The target is a bacterial short chain dehydrogenase.

Target sequence: MKLKDKVMFITGGSRGIGLAIGKRAAKDGAKVVLAAKTAEPHPKLPGTIYTAAKEIEEEGGVALPCVLDVRDEQNVKEVVNEAVSHFGGIDICVNNASAISLTSTVDTDMKRYDLMHQINGRGTYLVSKYCIPHLKNSDNAHILNLAPP

Starting minibinder sequence: SEVEDADPTPEEVKKSEDSVATDDPENGVRWYVYLGADDDGIVLLAFALDADGNVVASAGATVEKL

Computed backbone of the complex, before any changes:
Amino acid sequence: MKLKDKVMFITGGSRGIGLAIGKRAAKDGAKVVLAAKTAEPHPKLPGTIYTAAKEIEEEGGVALPCVLDVRDEQNVKEVVNEAVSHFGGIDICVNNASAISLTSTVDTDMKRYDLMHQINGRGTYLVSKYCIPHLKNSDNAHILNLAPP
Amino acid sequence: SEVEDADPTPEEVKKSEDSVATDDPENGVRWYVYLGADDDGIVLLAFALDADGNVVASAGATVEKL
């Protein structure tokens, strides 16, 4: 177990791959920040930040649910500060934006395409920008960017 | 070593104790998410398998050490 007491900040951590990353890291002793927009149940998108945190806690892990829209610079700044105040720092930043969902459609209109680029590109940059000062205080800091297929 | 430096295959990830499975029933797949961490680095991989065991999607992290 190699992540004991490390703080992992995960975007898109309320369900799917993001939640699986959080669960796996918590099993290695990490404290996990689950930052995503999904605070309320949605019929087509199972899981919220609160149900995700509960799943981690039921397995003996430590999680902090945060509402975050990665397109919103001030919200990113505030949530990163909340995570640092709660856990004392950030050691690993995981950008798990919805890049995978862009790969399946030739009929995606340009409004949806532009929205996904705001999340995957600009959002990754913003989260990294505000995490980096805290990552630099870690003795073994990493940024993990999920690459689409 | 070249053999030991290769990323795990989808079959190795599916069987690994370093993986967590999560279902995506809307798309009929199960994701296997592998996170290997040691003193030297982190490896993050994900594979989606359909009911027949075929890999139908994959993802991995680019890793920047600070």
């Amino acid at each position: 177990m190699k992540l004991k007491d490390k703080v992992m900040f995960i975007t898109g951590g309320s369900r799917g791959i993001g939640l699986a990353i959080g669960k796996r890291a918590a099993k290695d002793g990490a404290k996990v920040v689950l930052a995503a927009k999904t605070a309320e149940p949605h019929p087509k998108l199972p899981g919220t930040i609160y149900t995700a945190a509960k799943e981690i806690e039921e397995e003996g892990g430590v999680a902090l649910p945060c509402v975050l829209d990665v397109r919103d610079e001030q919200n990113v700044k505030e949530v990163v500060n909340e995570a640092v105040s709660h856990f004392g720092g950030i050691d690993i930043c995981v950008n798990n934006a919805s890049a995978i969902s862009l790969t399946s459609t030739v009929d995606t209109d340009m409004k949806r395409y532009d929205l996904m680029h705001q999340i995957n590109g600009r959002g990754t940059y913003l989260v990294s920008k505000y995490c980096i000062p805290h990552l630099k205080n870690s003795d073994n800091a990493h940024i993990l960017n999920l690459a689409p297929p | 070593s070249e053999v030991e430096d290769a990323d795990p295959t989808p079959e190795e990830v599916k069987k690994s104790e370093d993986s967590v499975a999560t279902d995506d029933p809307e798309n009929g797949v199960r994701w296997y998410v592998y996170l290997g961490a040691d003193d030297d680095g982190i490896v993050l991989l994900a594979f989606a398998l359909d009911a027949d065991g075929n890999v139908v999607a994959s993802a991995g992290a680019t890793v920047e050490k600070l």

None of these binders has been made or tested, and all structures and binding effects are computed predictions.

The first trial puts histidine in place of the binder's Thr62, a change predicted to reduce affinity greatly. Thr62, in the binder's fourth strand, forms a backbone-to-backbone hydrogen bond with the target's Asn145. The variant cannot be placed reliably on the target. Histidine could make the same bond, so the contacts do not explain the loss.

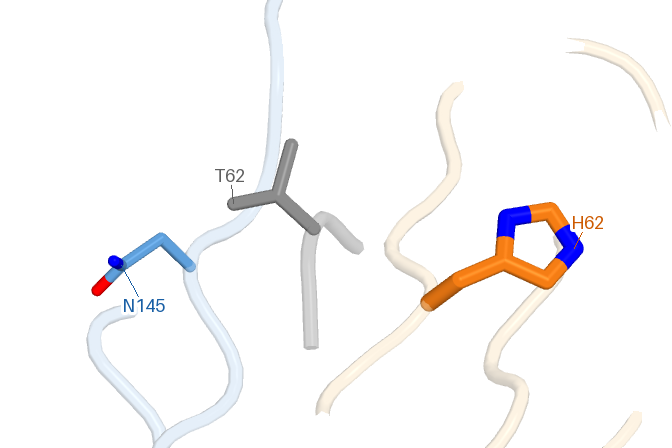
Histidine (orange) in place of Thr62 (gray), overlaid on the parent pose beside the target's Asn145 (blue). These views use one predicted model apiece and draw its polar contacts as dashes; the text goes by what most predictions agree on, which may be fewer bonds.

Given isoleucine in place of Thr22, methionine in place of Ala59 and isoleucine in place of Glu64, binding is expected to improve. Ile22, in the first strand, keeps the target's Gly16 and Ala20 and adds Leu19. Met59 lies against the target's Ile17, Leu146, Ala147 and Pro148, where alanine made only faint contact. Ile64 keeps the backbone bond to the target's Ile143, and the binder's Ser58 now meets Pro149. Greater nonpolar coverage probably helps, though no single substitution can take the credit. All three enter the parent sequence.

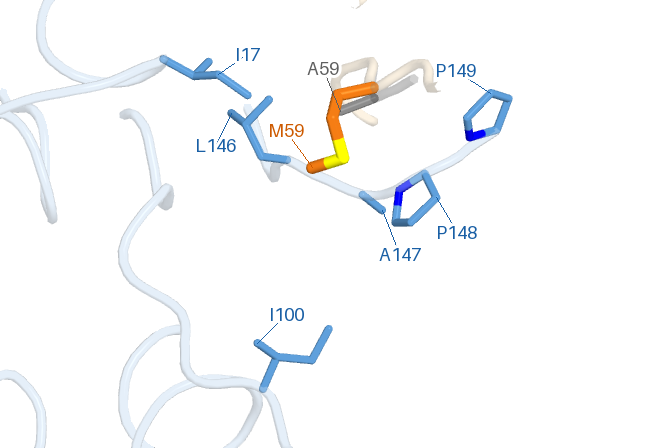
Methionine in place of Ala59, with target residues including Ile17, Leu146, Ala147 and Pro148.

For this binder, aspartate in place of Leu66 is predicted to hinder binding. The terminal leucine rests against the target's Leu135 and Ala141 and bonds to the Ala141 backbone. Aspartate loses that bond and only grazes Lys136 and Ala141. A short, charged side chain seems ill suited to this nonpolar patch, and Leu66 stays.

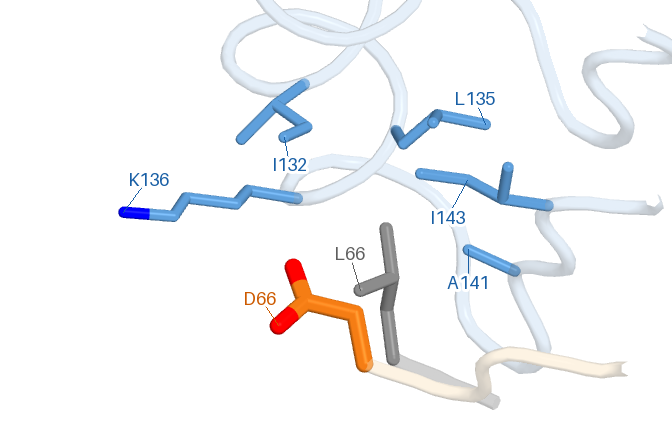
Aspartate in place of Leu66, with target residues including Leu135, Lys136 and Ala141.

Tyrosine in place of Gly60 gives essentially no change in predicted binding. This fourth-strand position keeps its backbone bond to the target's Ala147, and the ring adds contact with Pro149. There appears to be room for a large side chain, but the parent sequence retains glycine.

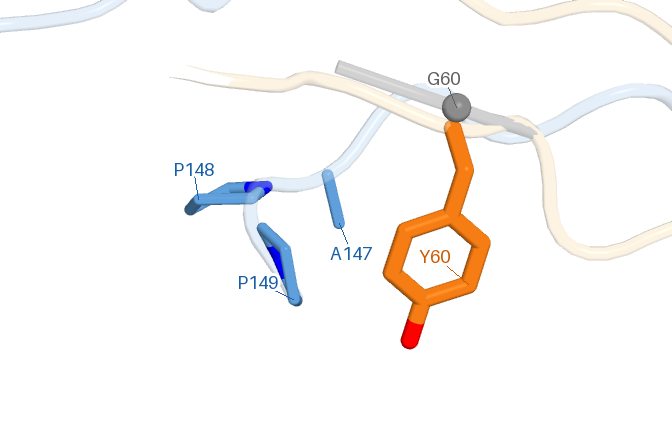
Tyrosine in place of Gly60, with the target's Ala147, Pro148 and Pro149.

I'd call tyrosine in place of Asp18 a predicted winner for binding the target. The loop aspartate makes a salt bridge and a backbone hydrogen bond with the target's Arg24. Tyrosine only brushes that arginine, while the binder's Glu17 takes over the backbone bond. The salt bridge is evidently dispensable, though the contacts do not show why binding should improve. Tyr18 is carried forward.

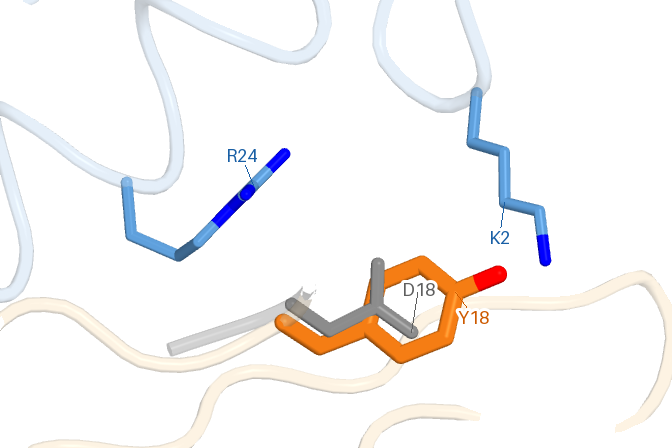
Tyrosine in place of Asp18, with the target's Lys2 and Arg24.

With phenylalanine in place of Val33, binding is expected to fall far below that of the parent sequence. Valine, in the second strand, sits against Ile17 and Ala20 on a target helix. The variant has no dependable bound arrangement, which suggests that the space is too tight for a ring. Val33 stays.

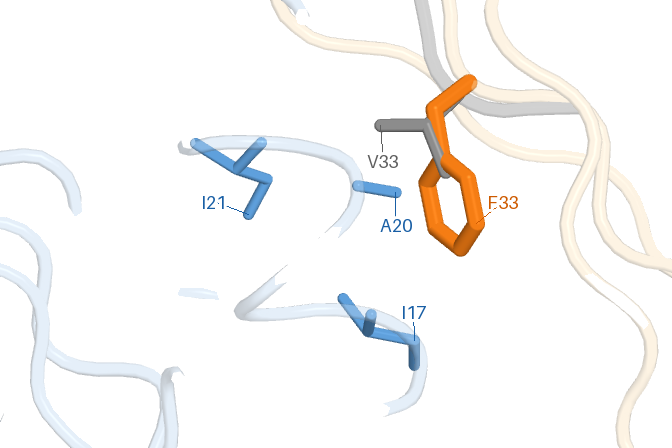
Phenylalanine in place of Val33, with the target's Ile17, Ala20 and Ile21.

Histidine in place of Thr62, tried again on the current parent sequence, is an affinity-neutral change in the prediction. The backbone bond to the target's Asn145 survives. The earlier failure therefore seems to depend on the surrounding sequence, or on a less secure starting complex, more than on histidine itself. Threonine is retained.

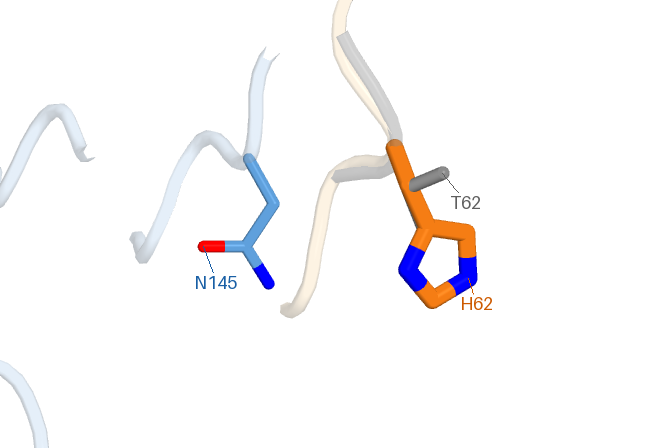
Histidine in place of Thr62, with the target's Asn145.

Given alanine in place of Glu26, predicted binding is practically unaltered. Neither residue makes lasting contact with the target from this binder loop, so removing the charge presumably matters little. The parent sequence keeps Glu26.

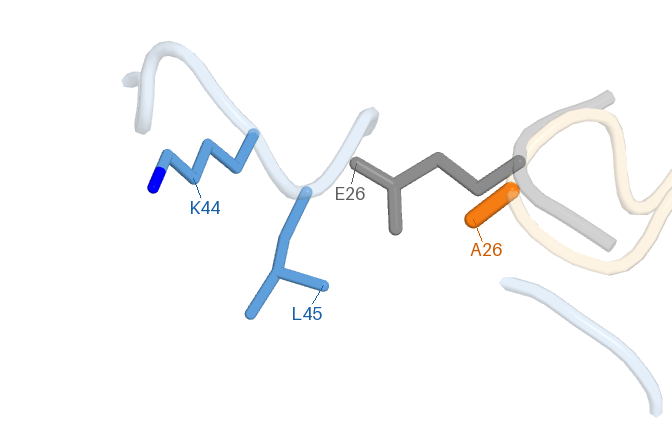
Alanine in place of Glu26, with the target's Lys44 and Leu45.

The next trial has glutamate in place of both Asp38 and Gly41, alanine in place of Met59 and tryptophan in place of Gly60, a combination predicted to help binding. Glu38 reaches the target's Lys2 for a salt bridge that the shorter aspartate did not make. Glu41, like glycine, hardly meets the target's His142. Ala59 gives up most of methionine's contact, while Trp60 covers the target's Ala147 and Pro148 and keeps the backbone bond. The binder's Asp39 and Asp40 also gain backbone hydrogen bonds to Asn140 and His142, respectively. The contributions cannot be separated, and all four substitutions enter the parent sequence.

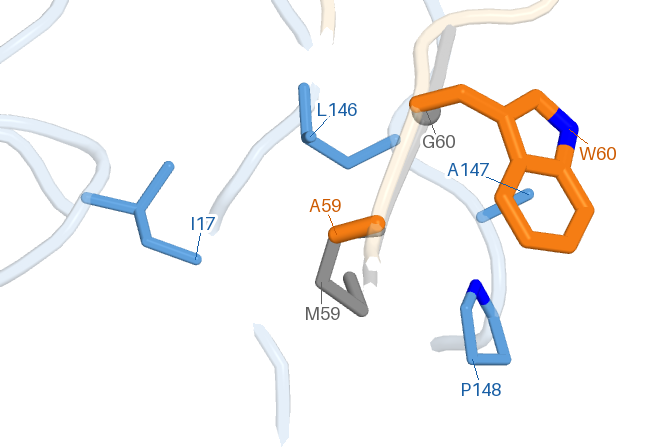
Alanine in place of Met59 and tryptophan in place of Gly60, with the target's Ile17, Leu146, Ala147 and Pro148.

Asparagine in place of Asp39, threonine in place of both Asp40 and Glu41, and glutamine in place of Ile42 give a much worse predicted binder. No credible complex emerges. In the parent sequence the aspartates bond to the target's Asn140 and His142, and Ile42, in the third strand, nestles against Ile92, His142 and Leu144. Polar glutamine on that largely hydrophobic surface is a plausible cause, but so is the altered loop. None is kept.

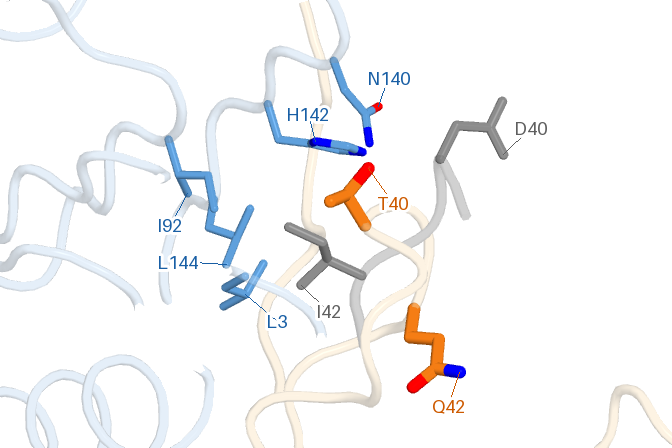
Threonine in place of Asp40 and glutamine in place of Ile42, overlaid on the parent pose with target residues including Ile92, Asn140, His142 and Leu144.

I'd call tyrosine in place of each of Trp31, Leu35 and Ala61, with glutamine in place of Ile64, a loser by a wide predicted margin. Tyr31 adds the target's Gly16 and Ala20 to its Ile17 contact, and Tyr35 trades Ala25 for Leu3 and a backbone bond to Arg24. Tyr61 extends beyond Leu144 to Ile21, Val94 and Leu146 and hydrogen-bonds to Asn96, while Gln64 keeps the Ile143 bond. However, the binder's Val20 loses the target's Ala20 and Lys23, and Glu17 loses Arg24. The added bulk may push the binder out of its fit, and the set is dropped.

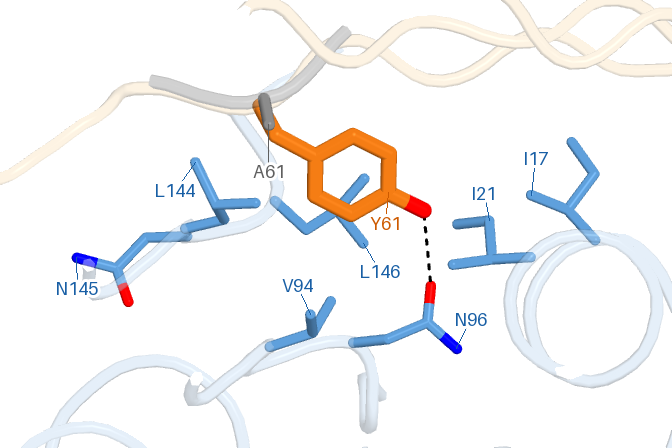
Tyrosine in place of Ala61, with target residues including Ile21, Val94, Asn96 and Leu144.

With glutamate in place of Leu35, alanine in place of Trp60, serine in place of Val63 and leucine in place of Lys65, binding is expected to decrease sharply. The variant finds no reliable position. In the parent sequence, Leu35 meets the target's Arg24 and Ala25, Trp60 covers Ala147 and Pro148, Val63 lies against His142 and Leu144, and Lys65 hydrogen-bonds to Asn140. Stripping so much nonpolar surface probably hurts, though the blame cannot be divided. All are discarded.

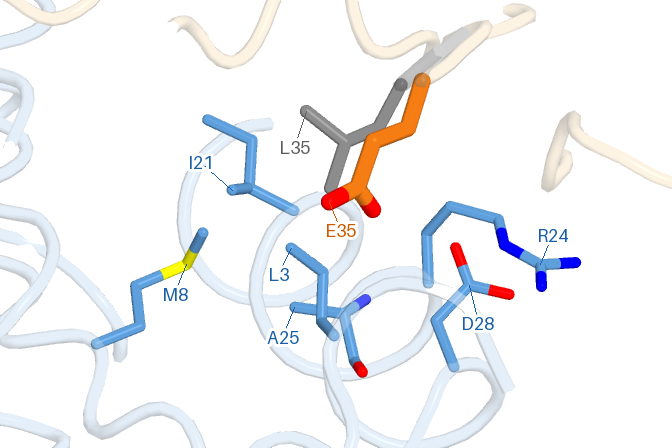
Glutamate in place of Leu35, overlaid on the parent pose with target residues including Arg24, Ala25 and Asp28.

Phenylalanine in place of Leu35, on its own, is predicted to be an affinity-reducing change. The ring keeps the target's Arg24 and Ala25 and adds Leu3, Met8 and Leu144. At the binder's end, however, Lys65 loses its packing with Asn140 and Leu66 loses His142. The larger residue may shift the sheet enough to loosen those contacts, and leucine stays.

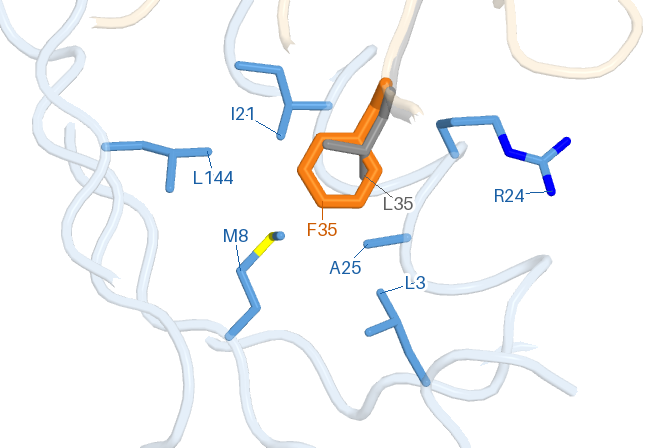
Phenylalanine in place of Leu35, with target residues including Leu3, Met8, Arg24 and Ala25.

Given glutamate in place of Ile64, restoring the starting residue, predicted binding is diminished. The backbone bond to the target's Ile143 remains. The binder's Asp40 replaces Asp39 in bonding to Asn140, and Lys65 and Leu66 each lose some packing. Isoleucine favors strand conformations and may steady this segment, which would account for some of the earlier gain when it was introduced. Ile64 is retained.

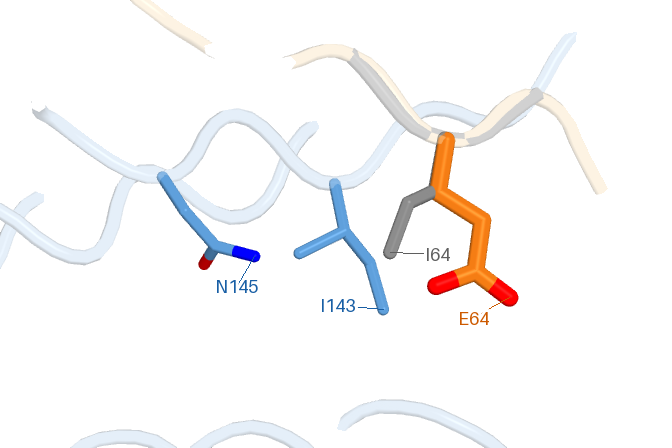
Glutamate in place of Ile64, with the target's Ile143 and Asn145.

Phenylalanine in place of both Ile22 and Leu66, with aspartate in place of Glu38, is predicted to be binding-neutral. Phe22 exchanges the target's Leu19 for Ile17, and Asp38 loses the Lys2 salt bridge. Phe66 keeps the Ala141 bond and still covers Ile132, Leu135 and Ile143. Both rings seem tolerated and the salt bridge inessential, although gains and losses could be cancelling. The parent sequence stands.

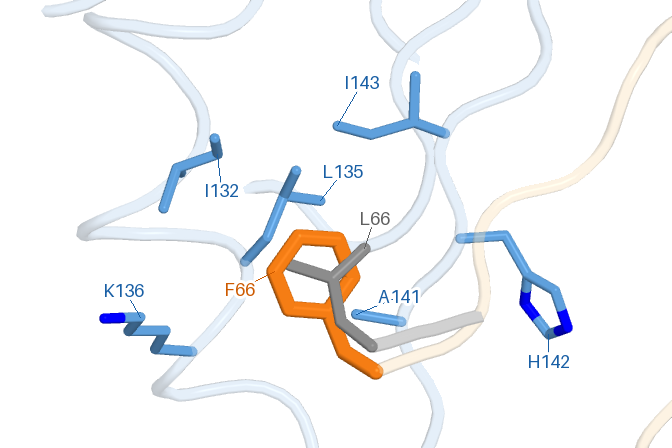
Phenylalanine in place of Leu66, with target residues including Ile132, Leu135, Ala141 and Ile143.

Asparagine in place of Thr62 gives no appreciable change in predicted binding. The bond to the target's Asn145 persists, as it did with histidine in the later of its trials, suggesting that this position works mainly through its backbone. Threonine stays.

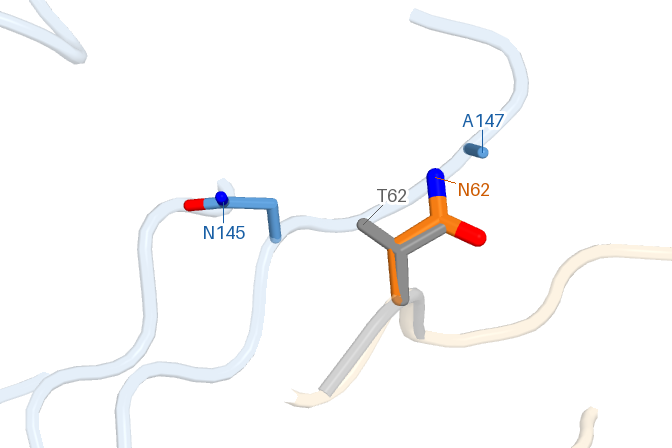
Asparagine in place of Thr62, with the target's Asn145 and Ala147.

I'd call aspartate in place of Glu17, threonine in place of Ile22, glycine in place of Trp60 and arginine in place of Lys65 a predicted loser overall. Asp17 and Arg65 preserve the hydrogen bonds to the target's Arg24 and Asn140. Thr22 loses Leu19 and Ala20, Gly60 keeps only its backbone bond, and the binder's Leu66 slips from His142 and Ile143. Reduced nonpolar contact is a likely cause, though no substitution is isolated, and none is kept.

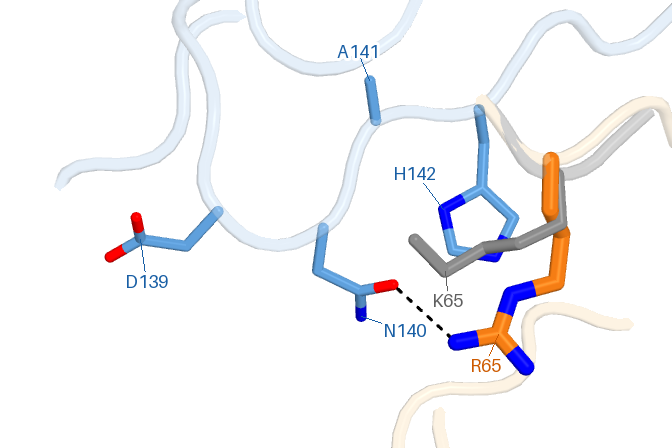
Arginine in place of Lys65, with target residues including Asn140 and His142.

With tyrosine in place of both Leu44 and Leu66, leucine in place of Ala46 and glutamine in place of Lys65, binding is expected to drop steeply. No trustworthy complex is obtained. In the parent's third strand, Leu44 fits among the target's Ile21, Leu144 and Leu146, and Ala46 skims Ile17, so enlarging both may overcrowd the interface. The terminal substitutions could also disturb contacts around the target's Asn140 and Ala141. All are dropped.

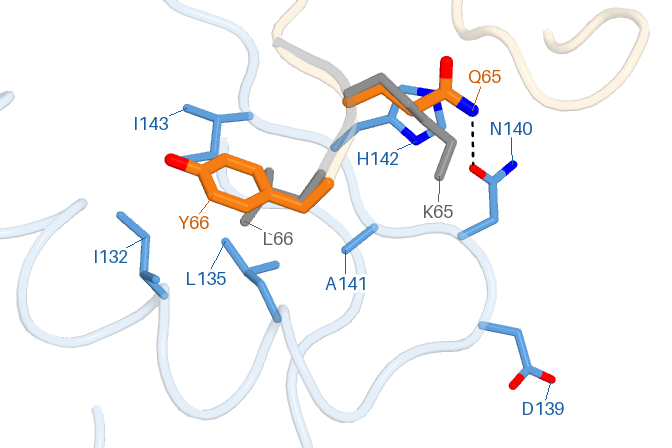
Tyrosine in place of Leu66 and glutamine in place of Lys65, overlaid on the parent pose with target residues including Leu135, Asn140 and Ala141.

The best design is the surviving parent sequence, which has a confidently modelled interface and is predicted to bind far better than the start. It carries Tyr18, Ile22, Glu38, Glu41, Trp60 and Ile64.

Final sequence: SEVEDADPTPEEVKKSEYSVAIDDPENGVRWYVYLGAEDDEIVLLAFALDADGNVVASAWATVIKL

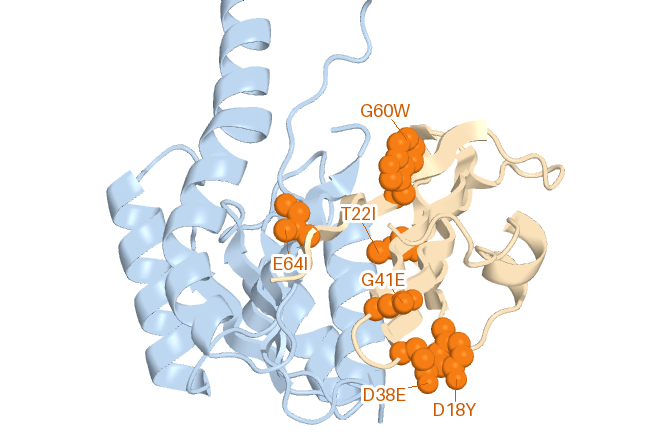
The final complex, with the target pale blue, the binder pale orange and side chains that differ from the start as orange spheres.

The predictions favor a binder whose edge strand pairs with the target, through backbone bonds from binder positions 60, 62, 64 and 66 to Ala147, Asn145, Ile143 and Ala141. Position 62 accepts several polar side chains in the improved designs, 64 prefers isoleucine to glutamate, and 66 suits a large hydrophobic residue. Tryptophan at 60 and isoleucine at 22 extend the nonpolar coverage, though each was adopted in a group.

At the center, the predictions favor keeping the binder's modest aliphatic residues, Val33, Leu35, Ile42, Leu44, Ala61 and Val63, against the target's helix from Ile17 to Ala25 and its strand around Leu144. At the rim, the binder's Glu17, Asp39, Asp40 and Lys65 hydrogen-bond to Arg24, Asn140 and His142, while salt bridges appear optional. The clearest things to avoid are phenylalanine at 33 or 35 and aspartate at 66. Grouped substitutions also warn against adding bulk or polarity to the center, even when the result touches more of the target.